Mutations in a minibinder against an acyl carrier protein from Cupriavidus

Target sequence: MRNRTEHKAAPAYDDAVHTRGGAAQADPAFAWRTAAVPCVSLPEADNMSIIDKLHRVFADVLCIQEERVTDDLTYNTIPEWDSVAHMALVAEIENLFEIMMDTDDIVDMSSVAKAKEILAKYRVVM

Starting binder sequence: SEYMERKILEVLEEMREIAERKGLNLEGIESLSRIVKAQMPIADDLEKIYNFLESFKEKLENQ

Backbone model:
């Protein structure tokens, strides 16, 4: 009989699966995306505009009311938008809009307004 | 700090090794690594990133 050191499950509750990507997005190696999202999301309406989808991503990832998602909302000026939340925002935006942001874009996405400019750069139609 | 950056890179490599051992799709870990590396130069608190990665590493190990 042999017991290796195995870690027990972390105390975190069930992760909400917030994926609209392909089947690879349900893979456990992608679960960090949902672990970084503190709020339970409602299902999105299929007919949402690009802007509405973007605002929902911010509201869900930052766990804030959608009304607080304004163009001037800025990284690291509210406690909800910290470095971990920033990583989750990038990941959800990349997944939802099927883009891969380069390093400069990740760094430059310092506000909701900047996020809209970045989507336009990748030809995501607003 | 250089110490925290090194610890973060170490955790990312450990997560990759776990995923390989369990036969998981590495694309998720590679995506995380890319984003973490881009974020580190502008992060206001590297310890938060490290703690998040350690927590996820434990979840990955226990699956």
């Amino acid at each position: 009989m042999r017991n290796r050191t195995e870690h027990k499950a972390a105390p975190a509750y069930d992760d909400a699966v917030h994926t609209r990507g392909g089947a690879a997005q349900a893979d456990p190696a992608f679960a960090w995306r949902t672990a970084a999202v503190p709020c339970v999301s409602l299902p999105e309406a299929d007919n949402m505009s690009i802007i509405d989808k973007l605002h929902r991503v911010f509201a869900d990832v930052l766990c804030i009311q959608e009304e607080r998602v304004t163009d001037d909302l800025t990284y690291n000026t509210i406690p909800e938008w910290d470095s971990v939340a920033h990583m989750a925002l990038v990941a959800e935006i990349e997944n939802l809009f099927e883009i891969m942001m380069d390093t400069d874009d990740i760094v430059d996405m310092s506000s909701v307004a900047k996020a809209k400019e970045i989507l336009a750069k990748y030809r995501v139609v607003m | 700090s250089e110490y925290m950056e090194r610890k973060i890179l170490e955790v990312l490599e450990e997560m990759r090794e776990i995923a390989e051992r369990k036969g998981l799709n590495l694309e998720g870990i590679e995506s995380l690594s890319r984003i973490v590396k881009a974020q580190m130069p502008i992060a206001d608190d590297l310890e938060k990133i490290y703690n998040f990665l350690e927590s996820f590493k434990e979840k990955l190990e226990n699956q």

All structures and mutational effects described here were obtained by computation, and none was measured experimentally.

The first variant, N25→P, ranked level with the starting design, which remained the baseline. In its loop, binder N25 had only grazed target D27, A29 and F30, and proline stayed similarly peripheral. Binder I35 gained contact with target W32, while binder L24 lost contact with target P28.

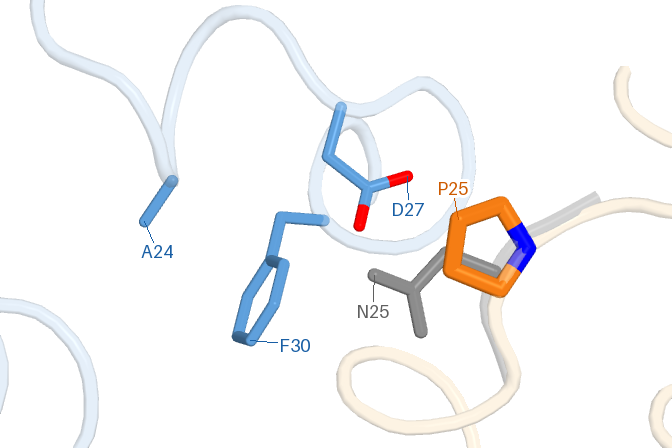
Binder N25→P is shown near target A24, D27 and F30, with the old side chain in gray, the new one in orange and target residues in blue. Each close-up shows one of several predicted models, with close polar atoms joined by dashes; only those that persist from model to model count as bonds in the text.

I35→V, in helix 2, was predicted to weaken binding greatly. Isoleucine had rested against target M87, V90 and A91, and valine, shorter by one carbon, no longer reached A91. Binder R34 also lost contact with target M100, although binder N25 gained contact with target F30. The smaller side chain probably left this hydrophobic patch underfilled.

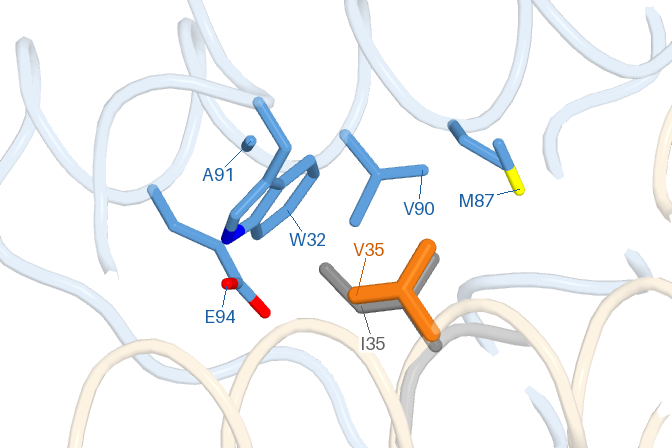
Binder I35→V is shown with target W32, M87, V90, A91 and E94.

L32→V, also in helix 2, scored below the baseline. Both side chains touched target W32, but the preceding stretch of the binder shifted: G28 lost its backbone hydrogen bond to target W32, E27 left target F30, and I29 moved from target A29 to P28. Valine is shorter than leucine and less favorable in helices, and either property may have unsettled this segment.

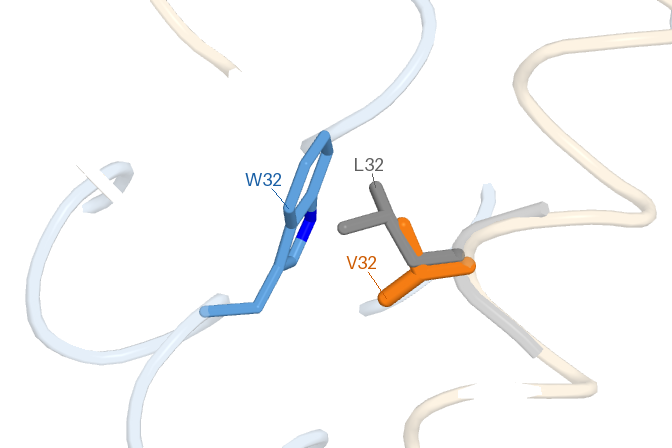
Binder L32→V is shown beside target W32.

The I35→T variant was predicted to bind much more weakly. Threonine kept target M87 and V90 and touched I106 but, like valine, missed A91. Farther along the binder, D44 lost its hydrogen bonding to target S83. The shared loss of A91 suggested that reach mattered here, and placing a hydroxyl among nonpolar side chains may have added to the cost.

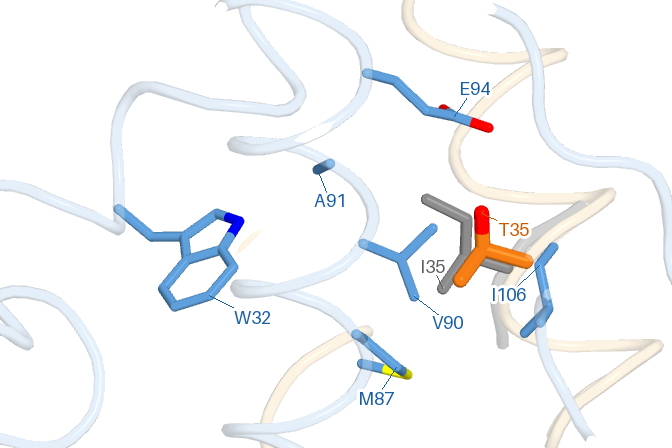
Binder I35→T is shown with target W32, M87, V90, A91, E94 and I106.

F52→H, in helix 3, left the ranking essentially unchanged and was not retained. Phenylalanine had lain against target W32, A35, A36, V84 and M87, whereas the smaller, more polar histidine touched only V84. Hydrogen bonds from binder I42 to target Y75 and from binder D44 to target S83 also disappeared. The contacts did not explain why these losses cost so little.

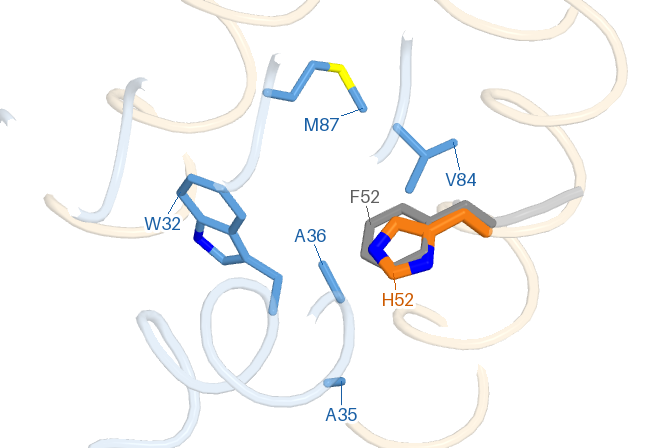
Binder F52→H is shown with target W32, A35, A36, V84 and M87.

Q39→E, in helix 2, was predicted to strengthen binding. Glutamine had been hydrogen-bonded to the backbone of target S83 while lying against S83, H86 and M87. Glutamate preserved that packing and formed hydrogen bonds with target Y75 and S83, although binder F52 lost contact with target M87. A carboxylate at the same reach as the original amide appeared well placed to accept hydrogen bonds from this polar cluster. The variant became the new baseline.

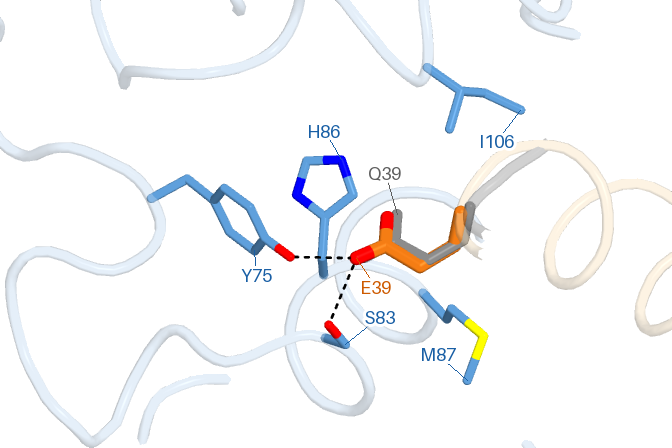
Binder Q39→E is shown with target Y75, S83, H86, M87 and I106.

Added to that baseline, P41→Q ranked higher again. The proline, late in helix 2, had made no consistent contact with the target, whereas glutamine lay against target V107. Binder E39 also gained a hydrogen bond to target H86, and binder I42 packed against target Y75. Besides supplying a contact, the mutation restored a backbone NH, which may have let the end of the helix settle into a better position. The baseline now carried both Q39→E and P41→Q.

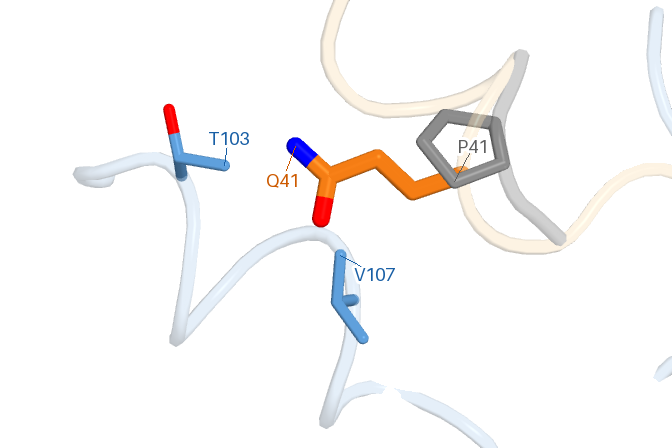
Binder P41→Q is shown with target T103 and V107.

Q63→N, at the binder's C-terminus, had no appreciable effect on predicted binding and was not kept. Glutamine had touched target P28, while the shorter asparagine found no lasting partner. This contact from a presumably mobile chain end seemed to contribute little.

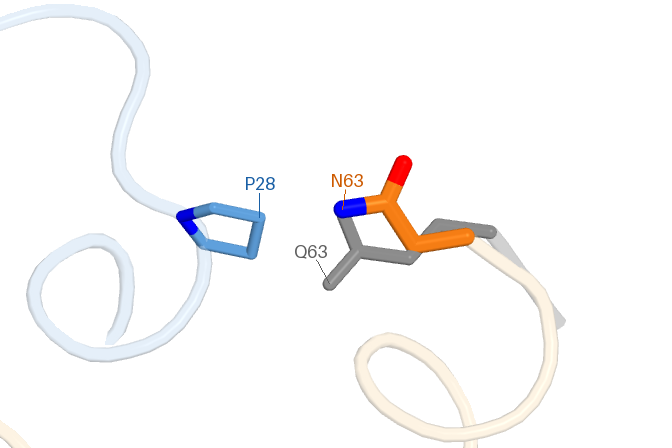
Binder Q63→N is shown near target P28.

A43→I, in the loop after helix 2, scored far below the baseline. Alanine had only brushed target Y75 and S83, and the variant could not be placed reliably on the target, so its contacts were unknown. A bulky, branched side chain may not have fitted so close to where binder E39 met the target.

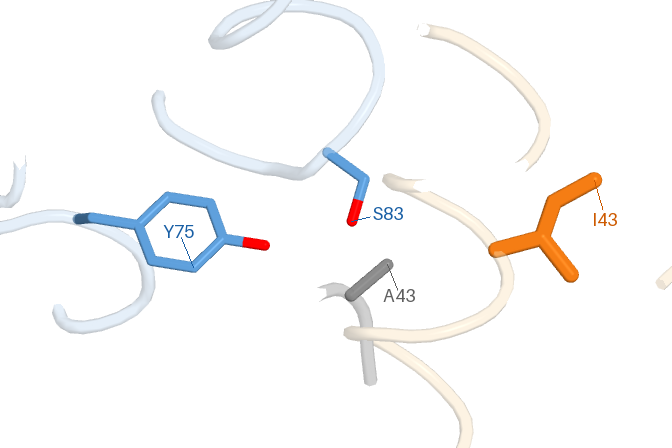
Binder A43→I is shown with target Y75 and S83, the variant overlaid on the baseline's pose.

With G28→S, early in helix 2, the design ranked about where it had before, and the baseline stood. Glycine had formed a backbone hydrogen bond with target W32. Serine instead lay against target A29 and F30, while binder E27 lost its contact with F30. The gains and losses may have roughly canceled.

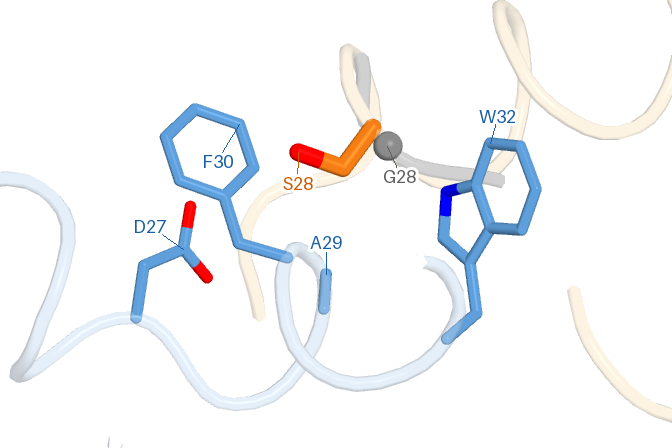
Binder G28→S is shown with target D27, A29, F30 and W32.

I35→M was predicted to weaken binding. In this baseline isoleucine contacted target W32, M87, V90 and A91, and methionine reached all of them. However, binder R34 lost target M100 and binder A38 lost target T103, suggesting that the longer, unbranched side chain disturbed the seating of helix 2. Together with the larger penalties for valine and threonine on the earlier baseline, this pointed to a preference for both the size and the shape of isoleucine.

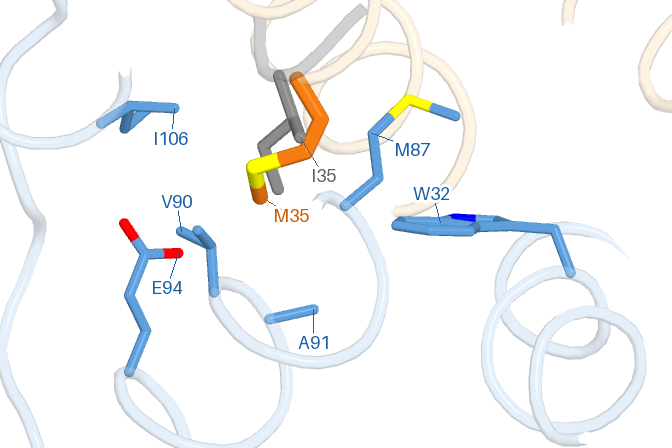
Binder I35→M is shown with target W32, M87, V90, A91, E94 and I106.

The K59→G variant, altered in helix 3, ranked much lower. Lysine had made only marginal contact with target A35, yet the variant yielded no dependable model of the complex. That slight contact did not account for the result. Glycine tends to destabilize helices, so the damage may have been to the binder's own structure.

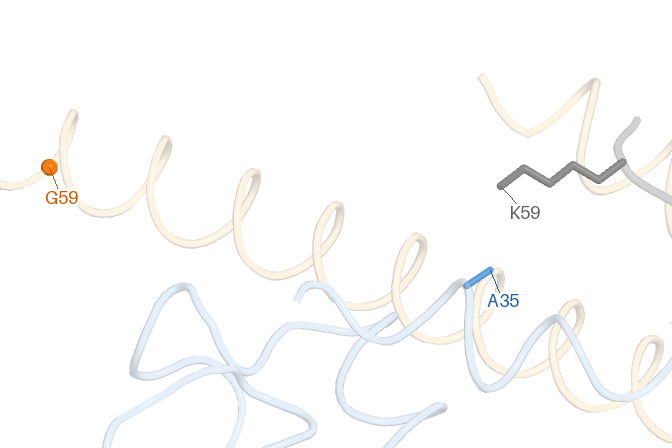
Binder K59→G is shown near target A35, the variant overlaid on the baseline's pose.

A43→S scored on a par with the baseline and was not carried forward. Where alanine had sat loosely beside target Y75 and S83, serine formed a hydrogen bond with S83, without evident benefit. Set against the isoleucine result, this suggested that small size mattered more than polarity at this loop position.

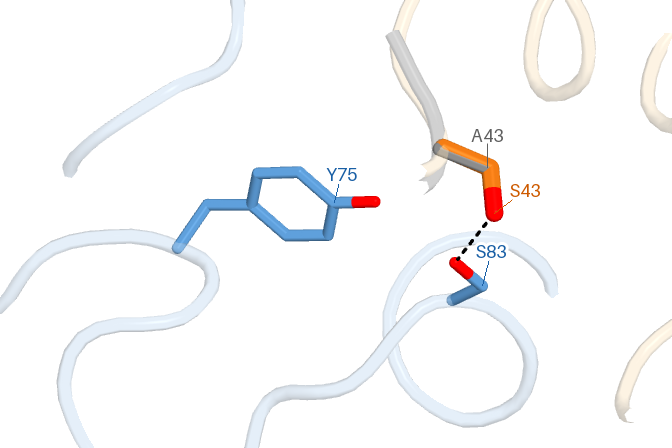
Binder A43→S is shown with target Y75 and S83.

A38→L, in helix 2, was predicted to weaken binding sharply. Alanine had fitted against target T103 and I106, and with leucine the binding arrangement became uncertain. The helix probably approached the target too closely here to admit anything so large, even a hydrophobic side chain.

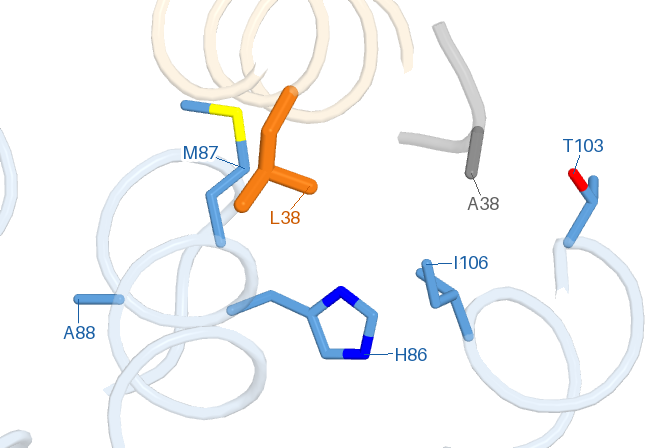
Binder A38→L is shown with target H86, M87, A88, T103 and I106, the variant overlaid on the baseline's pose.

K48→Y, in helix 3, neither strengthened nor weakened predicted binding noticeably, so lysine was retained. Lysine had formed a salt bridge with target D82 and rested against target V84. Tyrosine touched both and replaced the salt bridge with a hydrogen bond, while binder I49 lost target M87 and binder F52 lost target W32. A positive charge thus seemed dispensable when another long hydrogen-bond donor took its place.

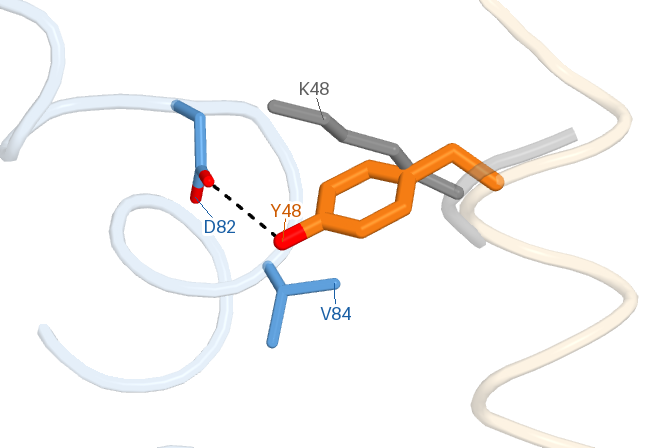
Binder K48→Y is shown with target D82 and V84.

For D45→F, in the loop before helix 3, the predicted binding was far weaker. Aspartate had no persistent target contact, and the variant gave no trustworthy complex, so the contacts offered no explanation. Aspartate often stabilizes turns and the starts of helices, and phenylalanine may have removed such support or crowded the nearby target surface.

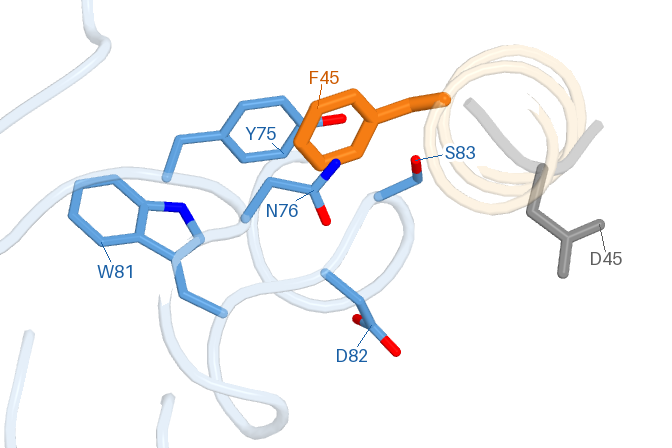
Binder D45→F is shown with target Y75, N76, W81, D82 and S83, the variant overlaid on the baseline's pose.

E39→D ranked far below the baseline. In helix 2, glutamate had been hydrogen-bonded to target Y75 and H86 and packed against S83, H86 and M87. With aspartate, no reliable bound position emerged. Because the shorter residue kept the charge, whereas neutral glutamine had supported a well-defined complex, side-chain length appeared to be the first requirement here and charge a further benefit.

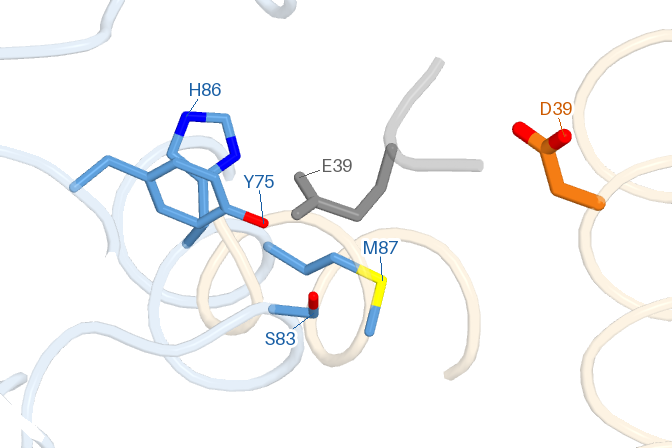
Binder E39→D is shown with target Y75, S83, H86 and M87, the variant overlaid on the baseline's pose.

The best design overall carried Q39→E and P41→Q. It ranked far above the starting design, and its interface was predicted with confidence.

Final binder sequence: SEYMERKILEVLEEMREIAERKGLNLEGIESLSRIVKAEMQIADDLEKIYNFLESFKEKLENQ

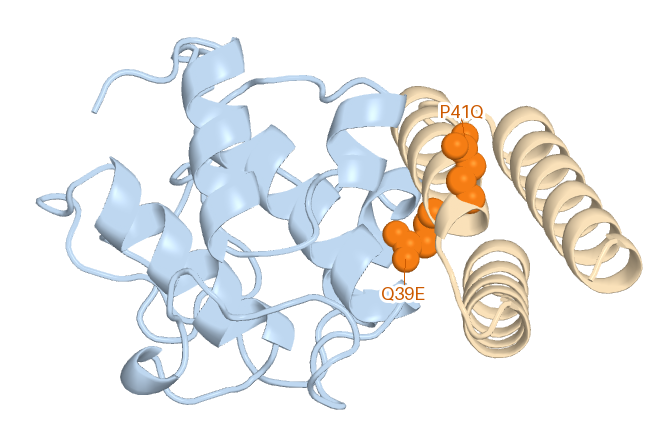
The whole final complex is shown with the target in pale blue, the binder in pale orange and the side chains that differ from the start as orange spheres.

Taken together, the predictions favored a closely fitted helix 2 as the core of the interface. On the binder, they favored isoleucine at 35 against target W32, M87, V90 and A91, leucine at 32 against target W32, and a small alanine at 38 against target T103 and I106. They also favored glutamate at 39, long enough to hydrogen-bond with target Y75 and H86, and glutamine over proline at 41, beside target V107. Binder R34 formed a salt bridge with target E94, and binder V36, I42, D44, I49 and F56 made further contacts, but these positions were not mutated and their importance remained untested.

Binder positions 25, 28, 48, 52 and 63 each tolerated the substitution tried without improving, and position 43 accepted either alanine or serine. The predictions disfavored shorter side chains at 32, 35 and 39, methionine at 35, and added bulk at 38 or 43. They also argued against phenylalanine at 45 and glycine at 59, where residues that made little or no contact with the target may have helped to hold the binder in shape.